A binder for this site on the DUF3846 domain-containing protein of Planctomonas sp. JC2975 faces a mixed chemical problem. Nonpolar side chains lie among acidic groups and exposed backbone, so the binder must cover oily surface while compensating the polar atoms that it strips of water.

The target sequence is: MLNGMLVNTEGAMRSVQVDDRNAVTLRWSRQAALGCDYLNVVRMSDGIDCWVDDEGLYRGEFNPVLTVMTDRTRYTSPLLGSGLFLGRIAATGAMASLTGEQIATIWQWWLAASREVTNAPVAV

We start from a 77-residue minibinder that meets the site mainly through helices 1 and 4: MNPFQLLVALQKAGASPKEAARILLRNFPDPELRRELAAAKSDKERMLVLIRWAWSEYREEKARNGGGSGRRRRRRR

Structure prediction before any mutation:
Amino acid sequence: MLNGMLVNTEGAMRSVQVDDRNAVTLRWSRQAALGCDYLNVVRMSDGIDCWVDDEGLYRGEFNPVLTVMTDRTRYTSPLLGSGLFLGRIAATGAMASLTGEQIATIWQWWLAASREVTNAPVAV
Amino acid sequence: MNPFQLLVALQKAGASPKEAARILLRNFPDPELRRELAAAKSDKERMLVLIRWAWSEYREEKARNGGGSGRRRRRRR
Repeated sequence: MLNGMLVNTEGAMRSVQVDDRNAVTLRWSRQAALGCDYLNVVRMSDGIDCWVDDEGLYRGEFNPVLTVMTDRTRYTSPLLGSGLFLGRIAATGAMASLTGEQIATIWQWWLAASREVTNAPVAV
Repeated sequence: MNPFQLLVALQKAGASPKEAARILLRNFPDPELRRELAAAKSDKERMLVLIRWAWSEYREEKARNGGGSGRRRRRRR
């Protein structure tokens, strides 16, 4: 099992587990978590990858929190559907459980994004 | 409220794509947005037009506030 974080289209973030017993199960578990048939990935910093629905533009609801979270990379397009964050081992490219430091980093991204999405430009 | 935040609020309120388009154009008149919405042939296309436009506006405002100066005088990084 790999420990990941999921951000849904409502902006809620929760811990999830991904079944990594073999390559087929790993693919199906990520597809099930995202509710999608085809996977794509947004490479973040700090050894973190964000897995998304490759057909999100056609099938998904807009995910503004996730979109703002990924804007800190060279990825500049809106994201639709949920996002699944997992670790990536640089030496092998293999998926891994998020470390405690990676989880803390994702929380910081999520908090900043959530504030931007919900804040009015001028309160007064 | 910027266009991105307004679109998000309308989505949370359950506004249809047509209703969201009407409200966004009323609050943020933009000829290019109006043309793209006129060309949209379905609610799905209409919502995608709104999403892309609002995101583009958000990113442009972010770039102006980060690289520009003197626009609002009050905005700082």

Every structure and binding effect described here is computed rather than measured. Each mutant is built on the best design so far, and substitutions always refer to the binder.

## Mutant 1: F4V and Q5K

Both substitutions fall in helix 1. F4 rests against target F62, P64, V68 and V117, while Q5 hydrogen-bonds to the target backbone at E116 and N119 and contacts A120 and P121. Basically, the pair pushes predicted binding downward, and we keep the starting design. The mutant cannot be placed reliably on the target, so there are no new contacts to interpret, and neither substitution can be singled out.

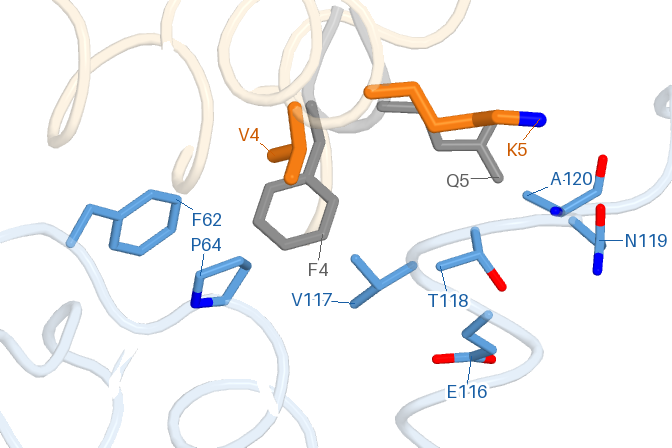
F4V and Q5K are shown near target F62, P64, E116, V117 and N119, with old side chains in gray, new ones in orange and target residues in blue. Dashes in these pictures mark polar contacts in a single prediction; the description keeps to bonds found in a majority of the models.

## Mutant 2: R52F

R52, in helix 4, only grazes target L57 and P78. As long as R52F is included, the binder is expected to outbind the starting design, so we carry it forward. F52 settles against both residues, probably because an aromatic ring covers this nonpolar patch better than a flexible, charged chain.

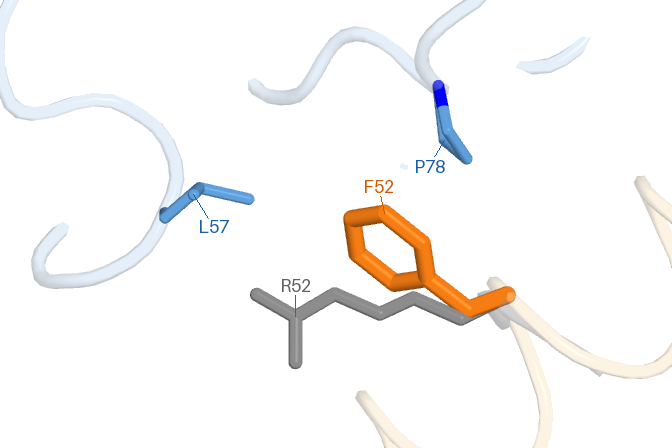
R52F is shown with target L57 and P78.

## Mutant 3: K62I

K62, in helix 4, forms a salt bridge with target D71 in the starting model but has no stable partner in the current one. In the modelled complex, K62I is an affinity-reducing change and is dropped. Isoleucine finds no lasting contact either, so direct contacts do not explain the loss. Positive charge near the target's acidic groups may help even without fixed pairing.

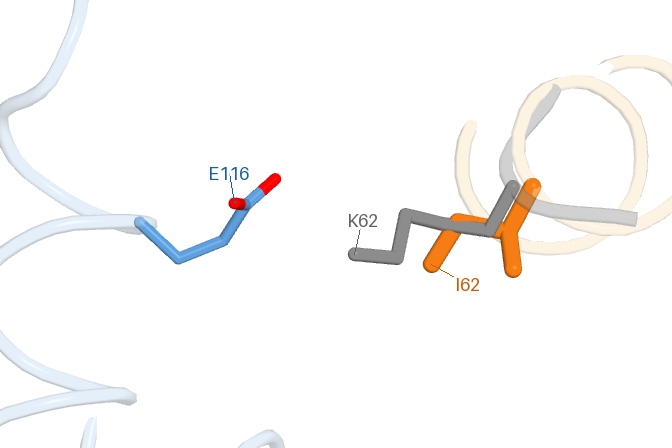
K62I is shown with target E116.

## Mutant 4: F52N

Here a small amide replaces the helix 4 ring that covers target L57 and P78. Basically, F52N pushes computed binding downward, and phenylalanine stays. N52 merely brushes target P78. Together with the arginine result, this suggests that the patch prefers a broad nonpolar partner.

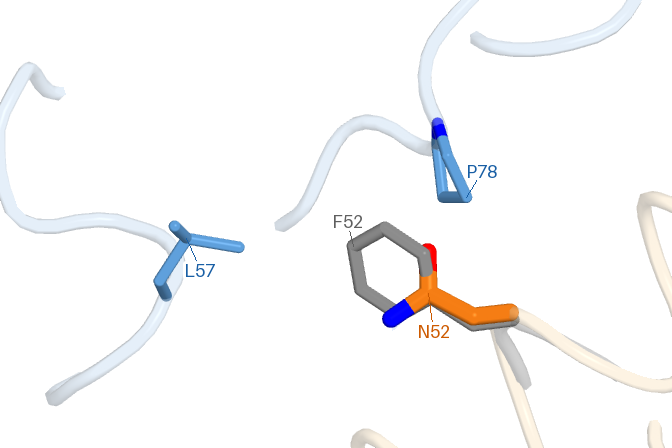
F52N is shown with target L57 and P78.

## Mutant 5: K12R and R59K

K12, in helix 1, lightly touches target T118, while R59, in helix 4, forms a salt bridge with target D71 and leans on T76. With K12R and R59K included, the binder is predicted to outbind the best design so far, and both are kept. R12 skims target E10, V65, V117 and T118, and K59 lies against target D71 while preserving the bridge. Arginine's longer reach at position 12 may help, but this mutant cannot separate the two effects.

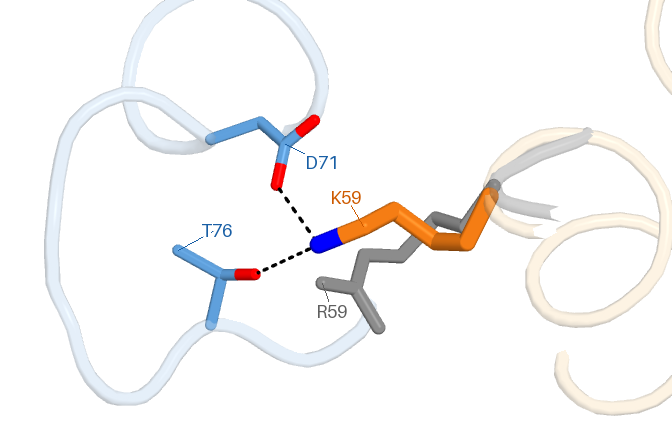
R59K is shown with target D71 and T76.

## Mutant 6: Q5E

Q5, in helix 1, hydrogen-bonds to the backbone of target E116. For the binder in complex with the target, Q5E is predicted to reduce affinity, so we discard it. E5 makes only glancing contact with target E116 and N119, while binder Y58 trades packing for a hydrogen bond to E116. The likely lesson is that glutamate, despite its similar shape, cannot donate a hydrogen bond to a backbone carbonyl. It also brings negative charge near an acidic residue.

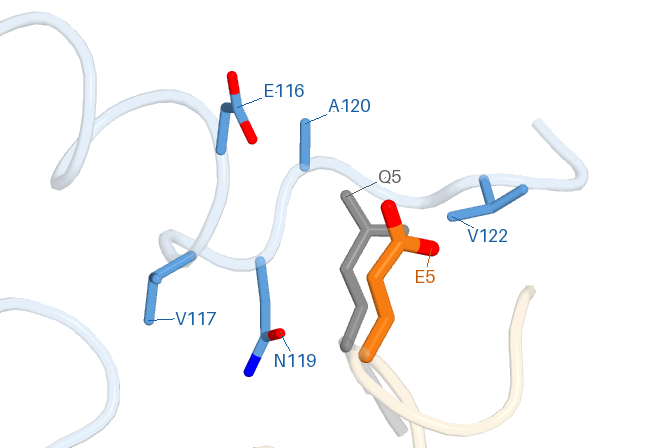
Q5E is shown with target E116, V117, N119, A120 and V122.

## Mutant 7: L48G

L48, in helix 4, sits in light contact with target L57 and L80. Basically, L48G pushes predicted binding far downward, and leucine stays. G48 has no persistent contact, and binder K44 loses its hydrogen bond to the backbone of target L57, although binder Y58 gains one to target E116. Leucine may support the neighboring interface, and glycine's flexibility may also loosen the helix.

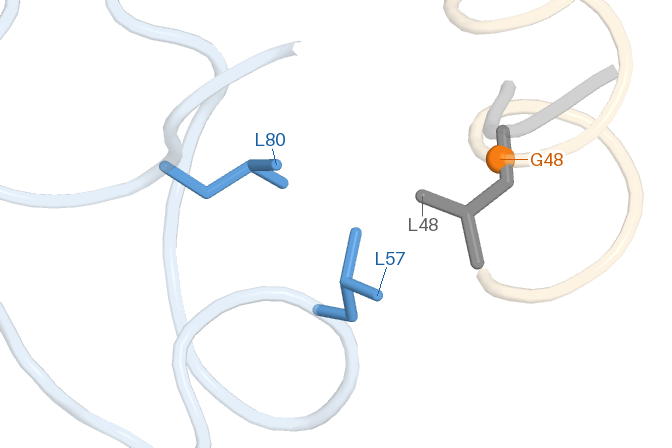
L48G is shown with target L57 and L80.

## Mutant 8: F4L

We return to helix 1, where F4 contacts target F62, P64, V68 and V117. As long as F4L is included, the binder is expected to outbind the best design so far, and we adopt it. L4 packs against target F62 alone, but binder L7 now joins it there, Q5 meets target V117, and K62 bridges to target D71. A smaller side chain plausibly lets its neighbors seat better. Valine, smaller still, appears only alongside Q5K, so we cannot say how far this trend extends.

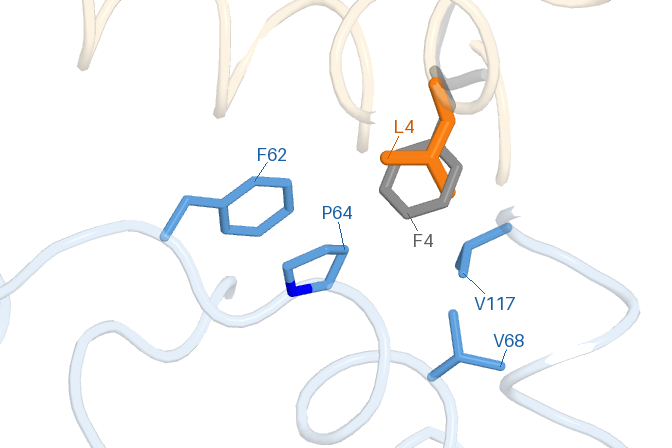
F4L is shown with target F62, P64, V68 and V117.

## Mutant 9: I51F and W55F

In helix 4, I51 contacts target F62 and P78. W55 lies across target T67, V68, D71 and P78 and hydrogen-bonds to the backbone of T76. In the modelled complex, this pair is a strongly affinity-reducing change and is rejected.

F51 additionally reaches target T67, L79 and L80, but F55 loses target V68 and the T76 bond. Binder Q11 exchanges its backbone hydrogen bond to target F62 for packing, and K59 gives up its bridge to target D71 while bonding to the T76 backbone. Either crowding at position 51 or loss of the indole could be responsible.

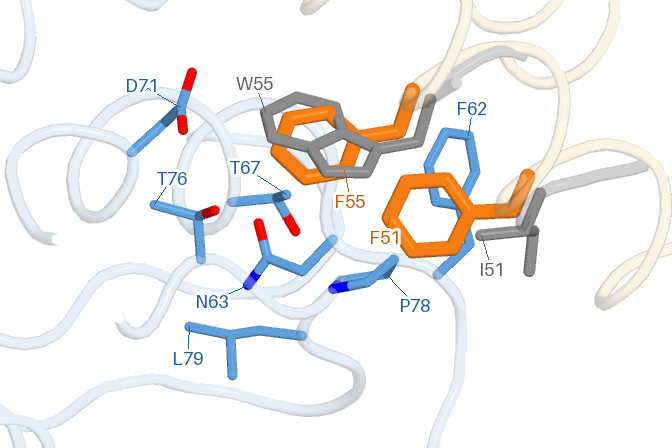
I51F and W55F are shown with target F62, T67, D71, T76, P78 and L79.

## Mutant 10: W55Q

Now W55 changes alone, with glutamine replacing the indole that spans target T67, V68, D71 and P78 and bonds to T76. Basically, W55Q pushes computed binding sharply downward, and we retain tryptophan. Q55 keeps the backbone hydrogen bond and the contacts with target T67 and P78, but loses V68 and D71. The bond by itself therefore seems insufficient without the ring's broad surface.

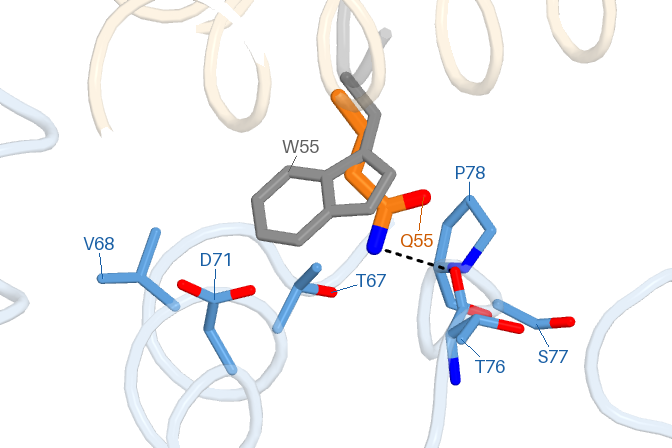
W55Q is shown with target T67, V68, D71, T76 and P78.

## Mutant 11: W55N

Asparagine places a shorter amide at the same helix 4 position, where W55 both covers the target and bonds to its backbone. With W55N included, the binder is predicted to fall far short of the best design so far, and the mutant is dropped. N55 retains only the packing against target P78, and binder K44 no longer rests on target Y58. Asparagine probably lacks both the reach and the area that this position requires.

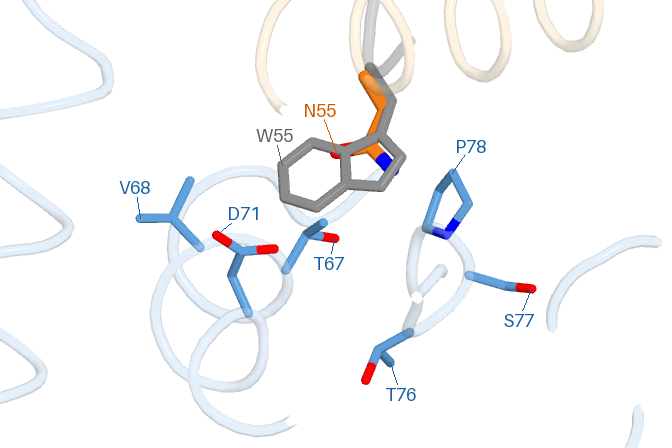
W55N is shown with target T67, V68, D71, T76 and P78.

## Mutant 12: K59R

This substitution restores arginine in helix 4, where K59 lies against target D71 and pairs with its charge. In the modelled complex, K59R is roughly affinity-neutral, so lysine remains. R59 keeps the salt bridge, suggesting that either cation serves. This hints that K12R supplies the gain in mutant 5, although the background now also contains F4L.

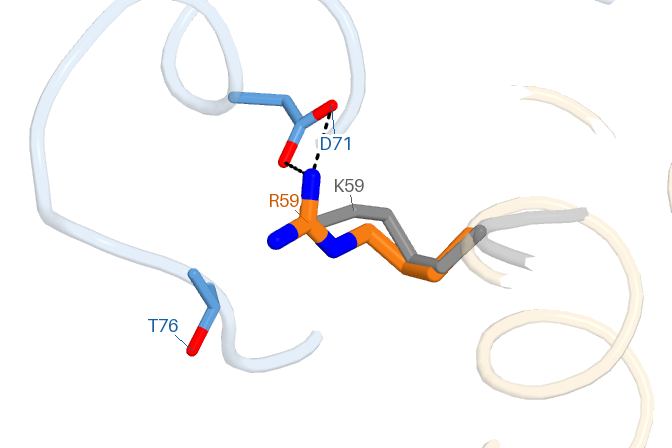
K59R is shown with target D71 and T76.

## Mutant 13: Y58I

Binder Y58, in helix 4, now only skirts target V68, D71 and E116. Basically, Y58I leaves predicted binding about where it is, and we keep tyrosine. I58 brushes target E116, and binder K62 gains a salt bridge to that residue. The aromatic ring appears dispensable, at least when another bulky nonpolar group takes its place.

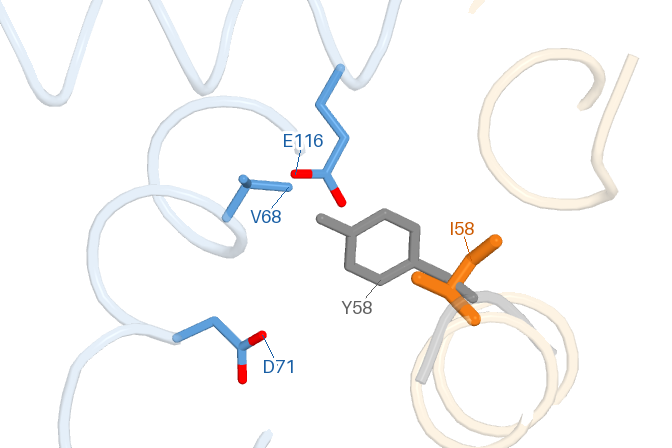
Y58I is shown with target V68, D71 and E116.

## Mutant 14: M1I and R12K

M1, in the binder's N-terminal loop, currently has no stable contact, while R12, in helix 1, now hydrogen-bonds to the backbone of target E10. As long as M1I and R12K are included, the binder is expected to underperform the best design so far, so neither is kept. I1 meets target A120, but K12 loses the hydrogen bond and only grazes target T118. This fits a useful role for arginine, though M1I may also contribute.

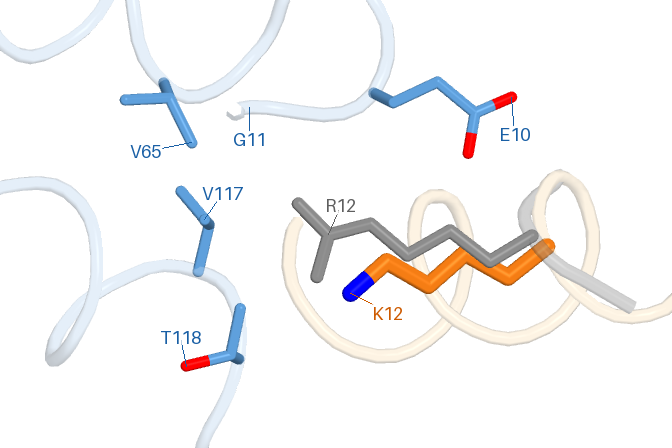
R12K is shown with target E10, G11, V65, V117 and T118.

## Mutant 15: Y58Q

Glutamine now replaces the helix 4 tyrosine that lightly touches target V68, D71 and E116. For the binder in complex with the target, Y58Q is computed to reduce affinity and is set aside. Yet Q58 hydrogen-bonds to target E116, and binder K62 gains a salt bridge there, so the contacts do not explain the result. Since isoleucine is tolerated, nonpolar bulk may be worth more here than a bond that competes with water.

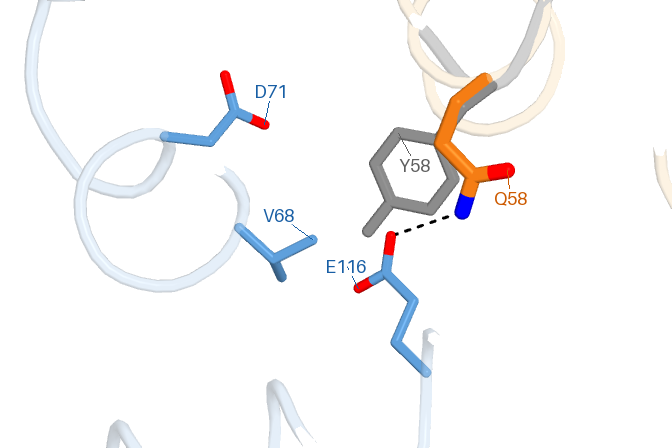
Y58Q is shown with target V68, D71 and E116.

## Mutant 16: R12A and F52H

R12, in helix 1, bonds to the backbone of target E10, and F52, in helix 4, covers target L57 and P78. Basically, R12A with F52H pushes predicted binding steeply downward, and both are rejected. A12 has no lasting contact, while H52 keeps target P78 but loses L57. The missing hydrogen bond and the smaller, more polar ring may each cost something, in unknown proportions.

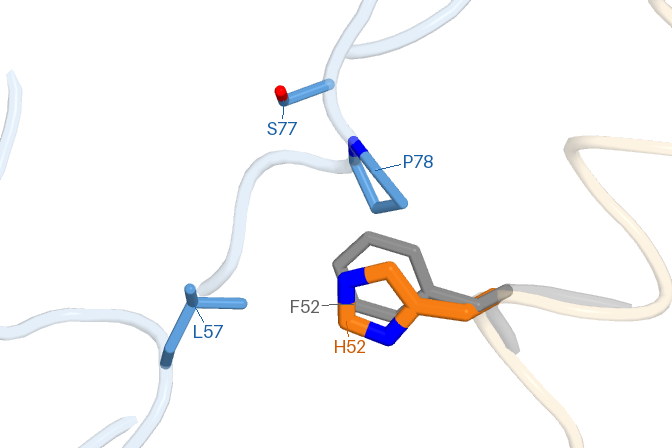
F52H is shown with target L57, S77 and P78.

## Mutant 17: K44A and L48I

In helix 4, K44 hydrogen-bonds to the target backbone at L57 and G60 and rests on target Y58. L48 grazes target L57 and L80. With K44A and L48I included, the binder is predicted to trail the best design so far, so we keep neither. A44 loses its hold on the target, whereas I48 preserves the light contacts. Losing lysine is a plausible cause, but isoleucine's different branching is not tested separately.

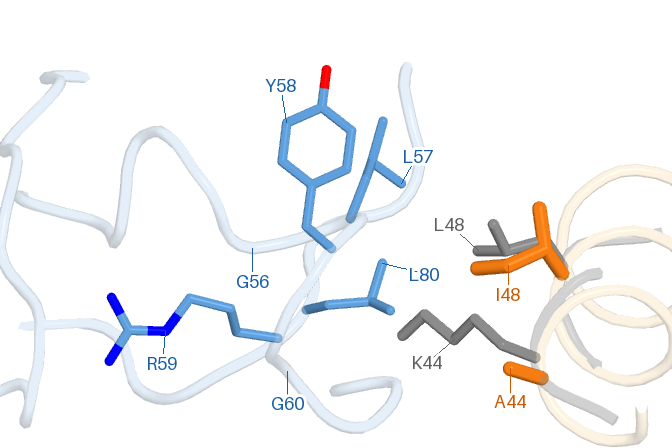
K44A and L48I are shown with target L57, Y58, G60 and L80.

## Mutant 18: L48A

Alanine trims the helix 4 leucine that brushes target L57 and L80. In the modelled complex, L48A is an affinity-reducing change, and leucine again stays. A48 makes no stable contact, and binder K44 shifts its backbone hydrogen bonding from target L57 and G60 to target Y58. Because alanine favors helices, the loss suggests that leucine's bulk matters, perhaps in positioning K44. Added flexibility could explain glycine's larger penalty.

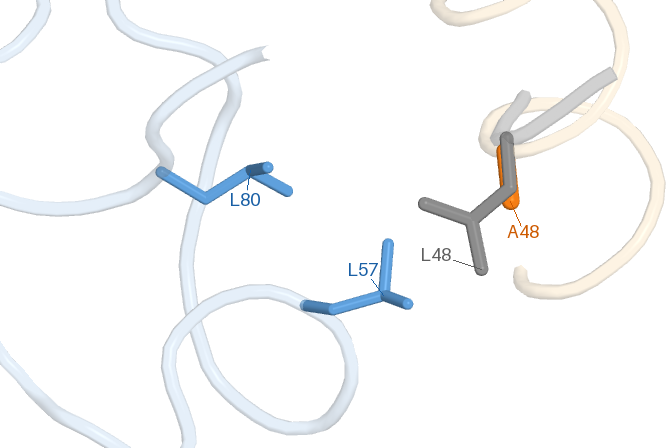
L48A is shown with target L57 and L80.

## Mutant 19: M1Y and K44D

M1, in the terminal loop, has no settled partner, while K44, in helix 4, engages target L57, Y58 and G60. Basically, M1Y with K44D pushes computed binding far downward, and the pair is discarded. Y1 just reaches target N119, and D44 holds no contact. Aspartate is short and cannot donate hydrogen bonds to backbone carbonyls, which may explain the loss, although an effect of M1Y cannot be excluded.

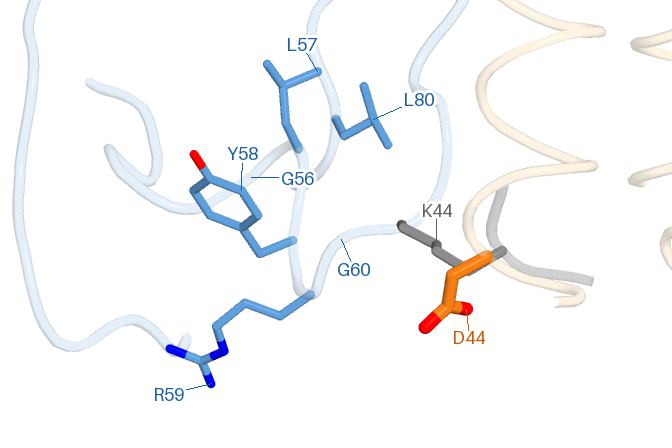
K44D is shown with target G56, L57, Y58, R59 and G60.

## What this target wants from a binder

The best design overall carries F4L, K12R, R52F and R59K. It is predicted to bind far better than the starting design, and its interface is modelled with confidence.

Its sequence is: MNPLQLLVALQRAGASPKEAARILLRNFPDPELRRELAAAKSDKERMLVLIFWAWSEYKEEKARNGGGSGRRRRRRR

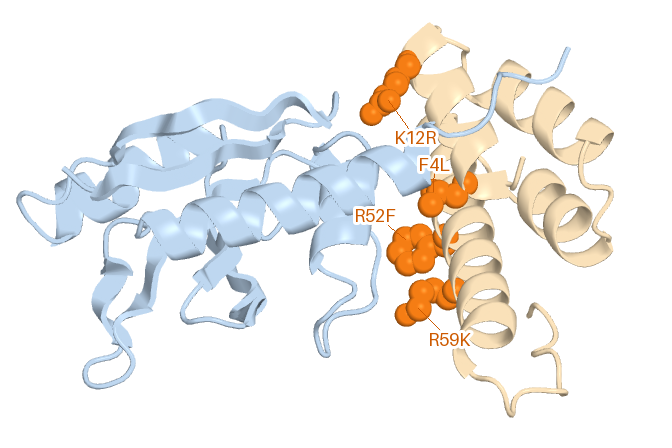
The final complex is shown with the target in pale blue, the binder in pale orange and the side chains that differ from the start as orange spheres.

The predictions favor a nonpolar core on helix 4. W55 supplies a broad ring and a hydrogen bond to the backbone of target T76, F52 covers target L57 and P78, and I51 spans target F62 and P78. Leucine is favored at position 48 despite its light contact. On helix 1, leucine is preferred to phenylalanine at position 4, joining L7 against target F62, while V8 meets target P64 and V117.

Around this core, the predictions favor side chains able to donate hydrogen bonds to the target backbone: Q5 to target E116, Q11 to target F62, R12 to target E10, and K44 to target L57 and G60. The evidence for R12 and K44 comes from paired substitutions, and Q11 is never varied. Near target D71, they favor lysine at binder position 62 and accept either lysine or arginine at 59. Binder position 58 accepts tyrosine or isoleucine.

The predictions argue against shrinking W55 or L48, placing polar side chains at 52 or glutamine at 58, and replacing a donor with an acid, most clearly at position 5. Added contacts alone do not guarantee better predicted binding, so each substitution must be judged together with its effects on its neighbors.